# Side-chain swaps in a nanobody against a DUF932 domain-containing protein

Target sequence, which may be one domain of the DUF932 domain-containing protein: MPKWLVRLEGEKFDLEDLPSLLCSPKHTVIEEDGLYYLESSDFDSLGSAYEVREHAIAIIKMLNGAMKLYIPSFRGVYEGGVTMIEEDGRRHHYVYLEGSIELRSKVSANLTVTTSNNTQQTDSLPSTIESWISLAKADTAVADALHFFRENTWISLYKVYEIISGDVGGQQAIIKKGWATKHSLSRFTQTAQSKAALGDLARHAANKFKPPAQPMSIQEAESLVRGIMLSWLSSKT

Starting nanobody (VHH, 114 residues): QVQLVESGGGLVQAEGSLRLSCLVSGDISGAAIMGWYRQAPGKQREFVARITSKGTISYADSVRGRFTISKDNSKKTLYLQMGSLQPEDTAVYYCRLIILGEYWGQGTQVTVSS

Backbone model:
């Protein structure tokens, strides 16, 4: 059975944390000579580099959302090609250009030898990142919330709030659980509704929403929604 | 909020030793990653050493064998023992903590004279 690796690209600062946060049999990030690769047991049932790439893109979306929630400064990582390693150690690299053009090149089997930079734990619970990816695979509300949270716009933050509110039984449920105060939620919803309505359509310039007395900045909104998301995800595990 | 305070920097002669400490205002037992970074004048901030919650330790190639990272959960402190210091190790050293977020100290200057 061939082994599949997917190249991860992005800022070095974002990439270098991943081997420590994703190091389970389900999902592993390995570093080899300054390059980073996604390895997943999900790839074992796939038959082509294209299938592996498409699946890796879905994992990377969930990873980016989970990492942004975990580390607010995280910018994101991207798929940078697929590597198939044959049983005899020969490597085949598949590079996809814009428009999904597949290019295959053959590389000498002695390109890299080992896997050892990422020491494996044998006795630990999944990391927080791994747990959130698993939740997102099982629950579309979690997947959607992680996706919208990463976009970090007023519209997307409001969608995250609506997803969570709908899941737990309304705004009052969020307040009763202690995940946010009534005051902070009122500031958030009033500000978000004003900005989302005006930012999308010019015909809403007829000021039907009174601005809040203390409007919330986008940074305050992100922090509030992040806190609610962390509490919500904790309640699902 | 989590706050990080570095200490232990200073001026030292080449081949000398220093021990940096990073005191954390909160519990560090849940930290996913704790580490040291440095920034020399005119350069980008670069990785020095890290320790994970599972006890995995990693070093930059330039410091491997000379530096030792450790932590003491009861004292809420991360340490960097620096030996065989070279002038190239001159930098501001930063403590970094990943615990549902990312936290940095303000830095401590290390100057190695030849």
């Amino acid at each position: 059975m061939p082994k599949w690796l997917v190249r991860l690209e992005g800022e070095k600062f974002d990439l270098e944390d991943l081997p420590s946060l994703l190091c389970s049999p389900k999902h592993t990030v390995i570093e080899e000579d300054g390059l980073y690769y996604l390895e997943s047991s999900d790839f074992d049932s796939l038959g082509s580099a294209y299938e592996v790439r498409e699946h890796a893109i879905a994992i990377i979306k969930m990873l980016n959302g989970a990492m942004k929630l975990y580390i607010p400064s995280f910018r994101g990582v991207y798929e940078g090609g697929v590597t198939m390693i044959e049983e005899d150690g020969r490597r085949h690299h598949y590079v996809y250009l814009e428009g999904s053009i597949e290019l295959r090149s053959k590389v000498s089997a002695n390109l890299t030898v080992t896997t050892s930079n990422n020491t494996q734990q044998t006795d630990s619970l999944p990391s927080t990142i791994e747990s959130w990816i698993s939740l997102a695979k099982a629950d579309t509300a979690v997947a959607d919330a992680l996706h919208f949270f990463r976009e970090n716009t007023w519209i997307s933050l409001y969608k995250v709030y609506e997803i969570i509110s709908g899941d737990v039984g309304g705004q009052q449920a969020i307040i009763k659980k202690g995940w946010a105060t009534k005051h902070s939620l009122s500031r958030f919803t009033q500000t978000a509704q004003s900005k989302a309505a005006l930012g999308d359509l010019a015909r809403h310039a007829a000021n039907k929403f009174k601005p809040p007395a203390q409007p919330m900045s986008i940074q305050e909104a992100e922090s509030l929604v992040r806190g609610i998301m962390l509490s919500w995800l904790s309640s699902k595990t | 909020q989590v706050q990080l305070v570095e200490s232990g920097g200073g001026l030292v002669q080449a081949e000398g030793s220093l021990r940096l400490s990073c005191l954390v205002s909160g519990d560090i037992s849940g930290a996913a990653i704790m580490g040291w970074y440095r920034q020399a004048p005119g350069k980008q901030r670069e990785f020095v050493a890290r320790i994970t919650s599972k006890g995995t330790i990693s070093y930059a190639d330039s410091v491997r064998g000379r530096f030792t990272i450790s932590k003491d959960n009861s004292k809420k402190t991360l340490y960097l023992q620096m030996g065989s210091l070279q002038p190239e190790d001159t930098a501001v050293y930063y403590c970094r903590l990943i615990i549902l977020g990312e936290y940095w100290g303000q830095g401590t200057q290390v100057t190695v004279s030849s």

Every structure here was computed, so each effect on binding should be read as a forecast and not a measurement. Residues are numbered sequentially along each chain, not by an antibody scheme.

The site combined a helical stretch of the target, carrying F13, D17, S20 and L21, with a patch around its Y70, I71 and S73. The nanobody's CDR1 lay against the helix through I33, while its framework residues Y37 and W104 rested on target F13. CDR3 spanned both areas, with R96 at the helix and I98, L100, G101 and E102 at the patch. Each mutant was built from, and compared with, the best design up to that point, called the working design.

## CDR3 and the helical face

The first mutant, T56→S + G101→M, was expected to be a far weaker binder. In CDR2, T56 had only grazed target T119, whereas G101 in CDR3 had formed a backbone-to-backbone hydrogen bond with target Y70. The mutant could not be placed reliably on the target. Glycine allows close approach and backbone angles that methionine does not, which made position 101 a plausible cause, though the swaps were not tested separately.

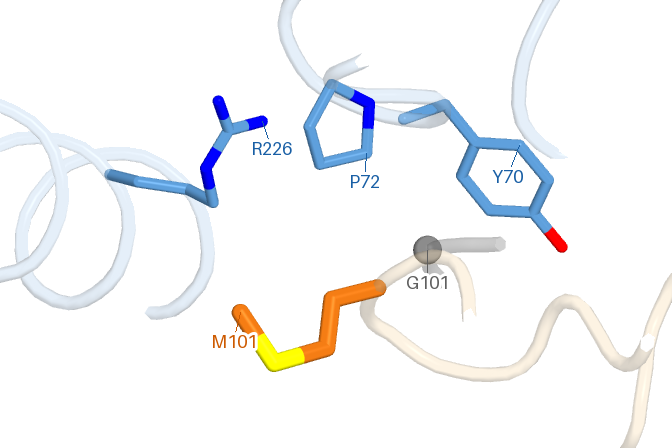
G101→M near target Y70, P72 and R226, with the old side chain in gray, the new one in orange and target residues in blue. These views use one predicted model apiece and draw its polar contacts as dashes; the text follows the consensus of the predictions, so the two can differ.

I33→F + R96→E was predicted to be very harmful. I33 had nestled against target D17, S20 and L21, and R96 had lain on target F13 while forming a salt bridge with D17. No dependable model of the complex emerged. Glutamate would put a negative charge beside the target's aspartate, and phenylalanine might crowd the helix, so either swap could have been responsible.

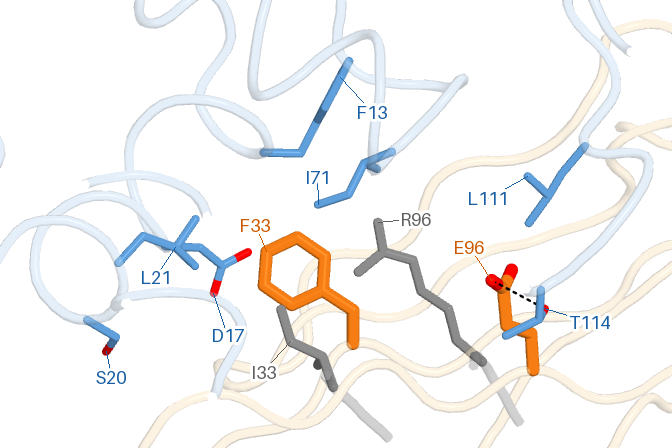
I33→F + R96→E, with target residues including F13, D17, S20 and L21.

With R96→T + G101→Q, the nanobody was again expected to be a much weaker binder, and its position on the target was uncertain. Threonine is short and neutral, so it could not reproduce the salt bridge to target D17. Glutamine added a side chain where the nanobody's backbone had met that of target Y70.

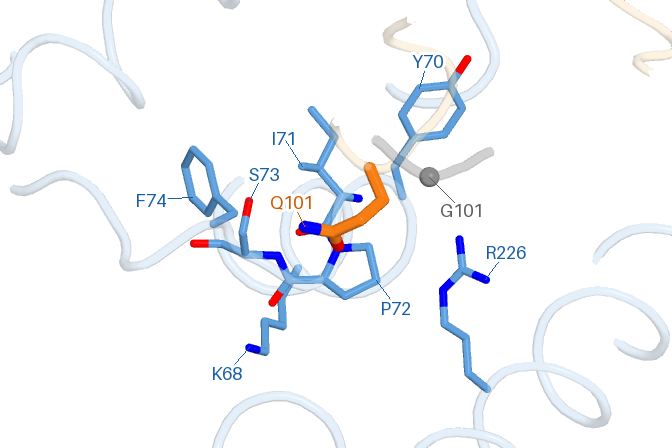
G101→Q laid onto the earlier design's pose, near target Y70, I71, P72 and S73.

R96→Y alone was predicted to be severely harmful, and it gave no trustworthy pose. This mutant isolated position 96. A tyrosine ring could in principle lie against target F13, but it offers no positive charge to D17, which suggests that bulk cannot stand in for the salt bridge. The starting sequence remained the working design.

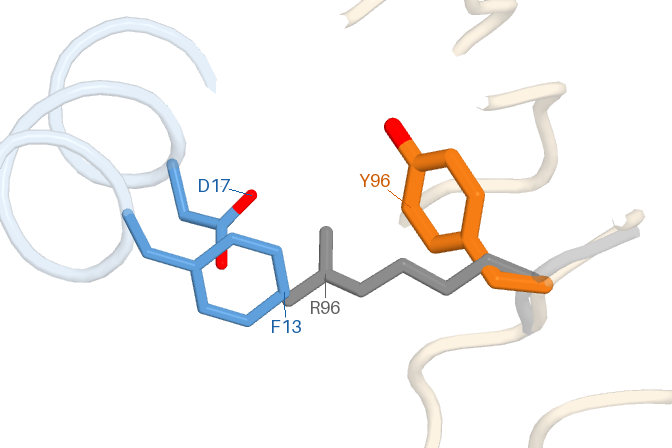
R96→Y laid onto the earlier design's pose, beside target F13 and D17.

## CDR2, CDR1 and the surface around target S20

The mutant K54→R + I57→L was expected to be a stronger binder, and it became the working design. K54 had barely reached target C23 and L125, while the arginine settled against target D123. Arginine keeps the positive charge and ends in a broad, flat group that may suit this surface better. Position 57 had no lasting target contact with either side chain.

Elsewhere, the nanobody's T52 came to rest on target S20, and its R96 and W104 lost their packing on target F13. The contacts pointed toward R54, but the gain belonged to the pair.

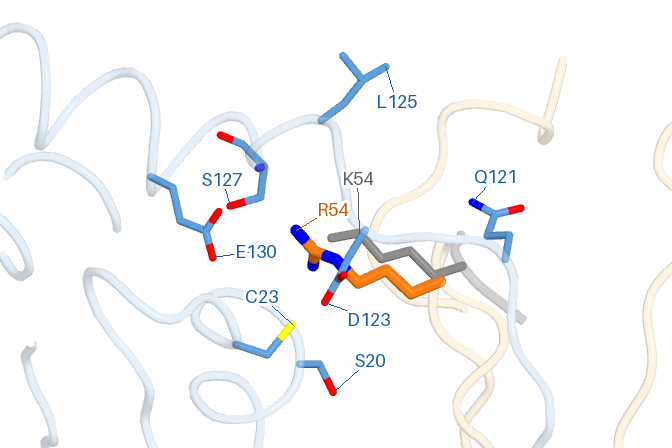
K54→R, with target residues including S20, C23, D123 and L125.

T52→D was predicted to be helpful and was carried forward. Both side chains sat against target S20, so the local contact did not explain the gain. The differences lay nearby: the nanobody's R50 formed a salt bridge with target D17 and a hydrogen bond to the backbone of target E16, and R96 returned to target F13. The aspartate may have helped to position its neighbors along the helix.

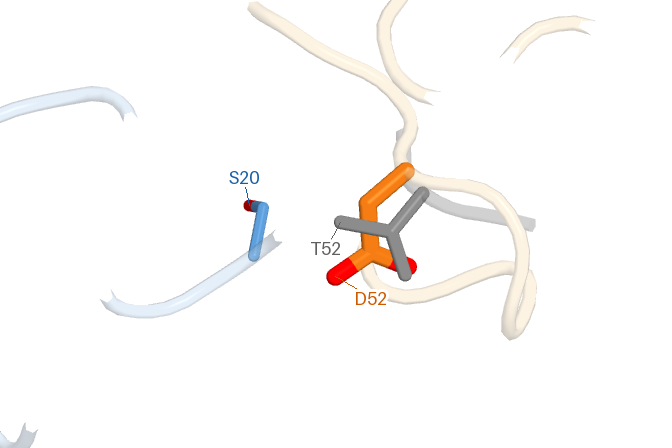
T52→D beside target S20.

The combination D52→G + T56→L was expected to be a far weaker binder and was set aside. Glycine removed the side chain that had rested on target S20 and probably loosened CDR2, while leucine added a greasy group at a position with no stable target contact. With no credible pose to inspect, the two effects could not be told apart.

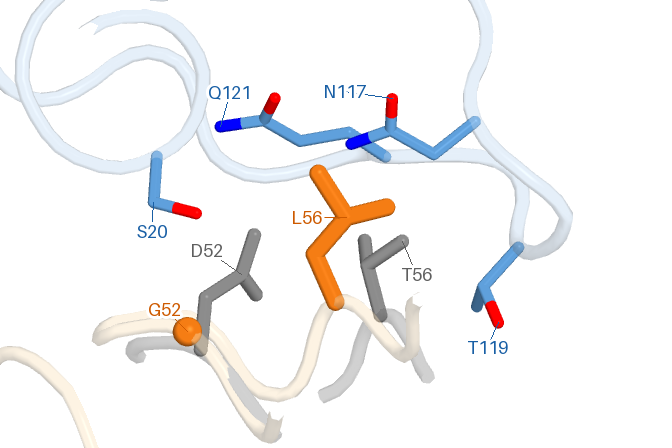
D52→G + T56→L near target S20, N117, T119 and Q121.

For A32→V in CDR1, the prediction was a harmful effect, so alanine stayed. The alanine had touched target Y70, and the valine leaned on target L21 instead. Its branched side chain may have been too bulky to preserve the fit between the two. A new hydrophobic contact does not necessarily improve an interface.

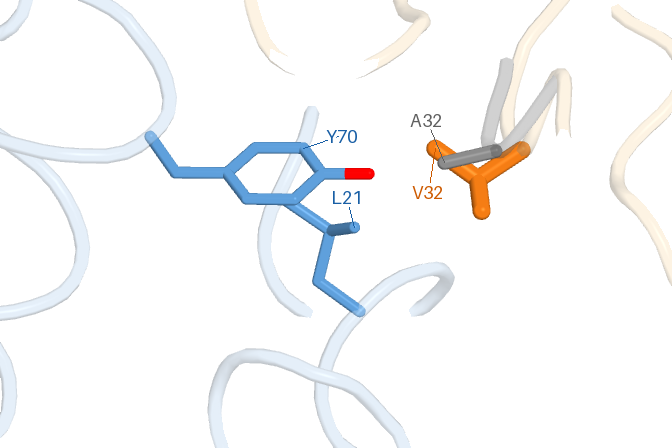
A32→V with target L21 and Y70.

S58→K + I99→Q was predicted to be helpful, and both swaps entered the working design. S58 had made no steady contact, but the longer, positively charged lysine reached E31 on a target strand and formed a salt bridge. Position 99 only brushed target Y70, before and after. The nanobody's D52 also gained a hydrogen bond to target S20. The new charge pair was the likeliest explanation, although K58 was never tested alone.

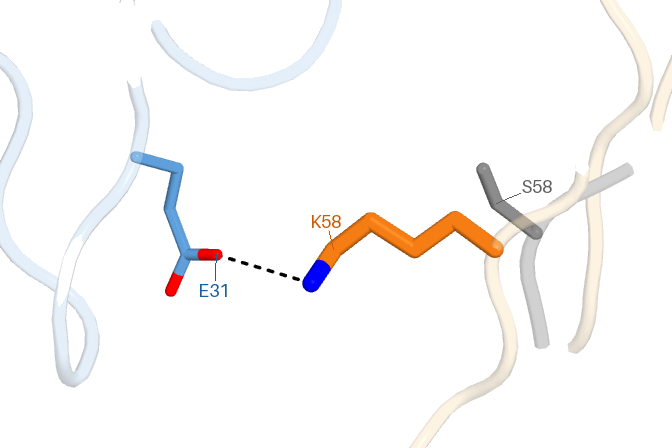
S58→K beside target E31.

## Contacts from target F13 across to Y70

R96→V was expected to yield a much weaker binder, and the complex could not be modeled with confidence. Valine is hydrophobic, but it has neither the reach with which arginine covered target F13 nor a charge for target D17. The revised CDR2 apparently could not make up for that loss.

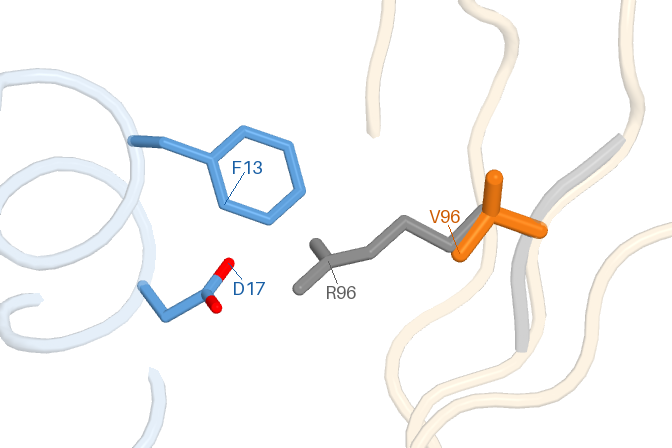
R96→V laid onto the earlier design's pose, beside target F13 and D17.

The prediction for D52→S + R54→Y was that it would be very harmful. D52 had packed against target S20 and hydrogen-bonded to it, and the shorter serine held no steady contact. R54, which by then lay on target C23 and Q120, gave way to a tyrosine that touched target S124 instead. The nanobody's I33 also lost target D17, suggesting that the disturbance spread beyond CDR2.

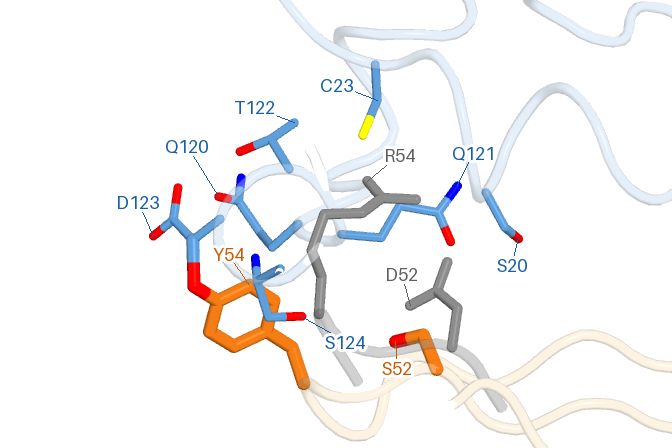
D52→S + R54→Y, with target residues including S20, C23, Q120 and S124.

The mutant R54→K + L100→Q was expected to be a far weaker binder. Lysine kept target C23 and found a hydrogen bond to target S124, but gave up Q120. Glutamine preserved the backbone hydrogen bond and packing that L100 had made with target Y70, yet lost target W132, an aromatic partner better suited to leucine. The nanobody's I33 also slipped off target L21. The lost packing may have outweighed the added hydrogen bond.

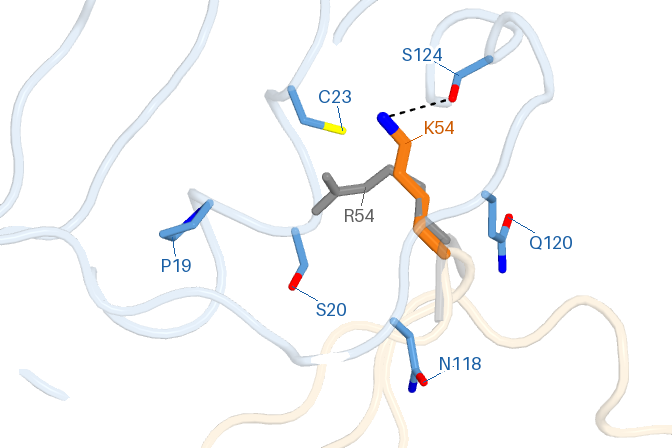
R54→K, with target residues including C23, Q120 and S124.

A32→V + R96→L was predicted to be strongly harmful. A32 had only skimmed target L21 and Y70 in the working design, and valine pressed on target S20 and L21. Leucine at 96 kept neither F13 nor D17 of the target. The nanobody's Y37 and R50 picked up contacts with target E16, but Y37 and W104 left target F13, and I33 left target L21. This rearrangement was consistent with R96 anchoring the helix, although A32→V had already been unfavorable by itself.

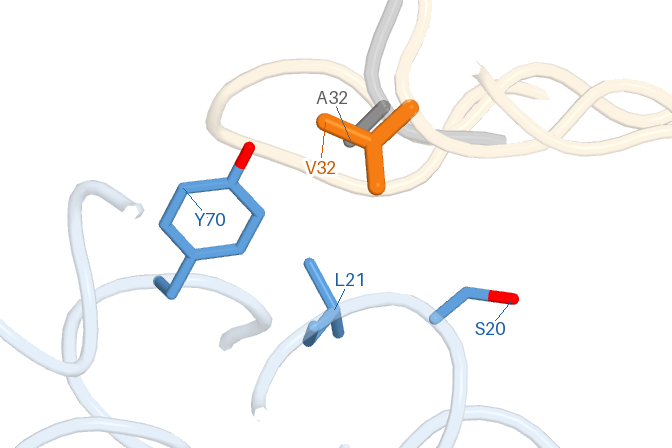
A32→V near target S20, L21 and Y70.

With R54→G + R96→P, a much weaker binder was expected, and no reliable pose was found. Glycine had no side chain to offer target C23 and Q120. Proline could not form the salt bridge to target D17 and might also have distorted the strand leading into CDR3.

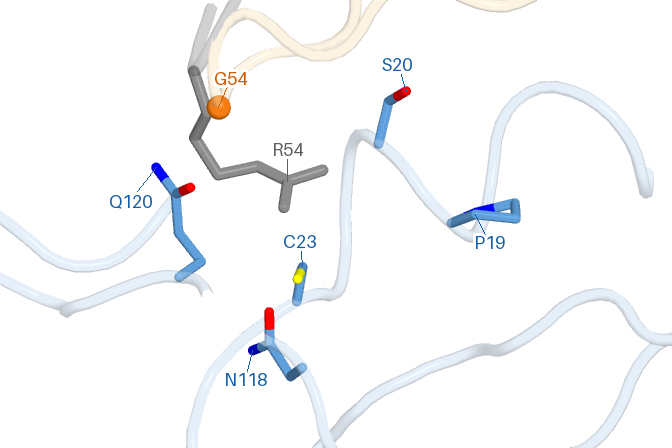
R54→G laid onto the earlier design's pose, near target S20, C23 and Q120.

The chemically conservative pair I98→L + E102→D was predicted to be very harmful. Leucine kept the contacts of I98 with target Y70 and I71 and added target D17. Aspartate, one carbon shorter than glutamate, still touched target I71 but no longer hydrogen-bonded to target S73. Farther away, the nanobody's I33 lost target D17, D52 lost its hydrogen bond to target S20, and R96 lost target F13. Small changes in shape and length seemed to have shifted the whole fit.

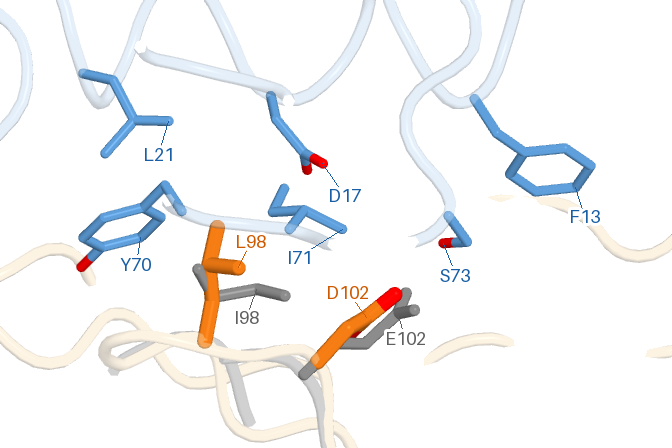
I98→L + E102→D, with target residues including D17, Y70, I71 and S73.

## The whole interface

The best design carried T52→D, K54→R, I57→L, S58→K and I99→Q. It was expected to be a far stronger binder than the starting nanobody, and its interface was modeled with confidence.

Final sequence: QVQLVESGGGLVQAEGSLRLSCLVSGDISGAAIMGWYRQAPGKQREFVARIDSRGTLKYADSVRGRFTISKDNSKKTLYLQMGSLQPEDTAVYYCRLIQLGEYWGQGTQVTVSS

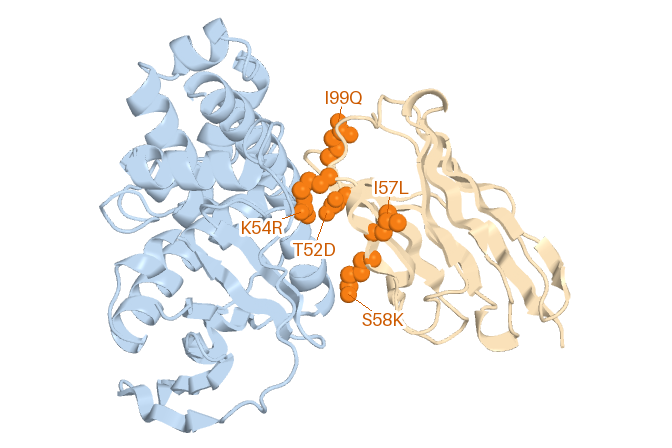
The final complex, with the target in pale blue, the nanobody in pale orange and side chains that differ from the start as orange spheres.

Along the target's helix, the predictions favored a long, positively charged side chain at nanobody position 96, where arginine paired with target D17 and lay on F13. Hydrophobic packing surrounded it, with I33 on the helix and Y37 and W104 on target F13. At the target's Y70 patch, they favored keeping I98 and L100 for packing, G101 for close backbone pairing, and E102 for its reach to target S73, though these were only changed alongside other swaps.

In CDR2, the preferred residues were aspartate at 52 against target S20, arginine at 54 against target C23 and Q120, and lysine at 58 opposite target E31. L57 and Q99 came along with no clear role at the interface. The predictions argued most firmly against replacing R96, and also against valine at 32 and combinations that shortened residue 52, added bulk at 101 or made residue 100 polar.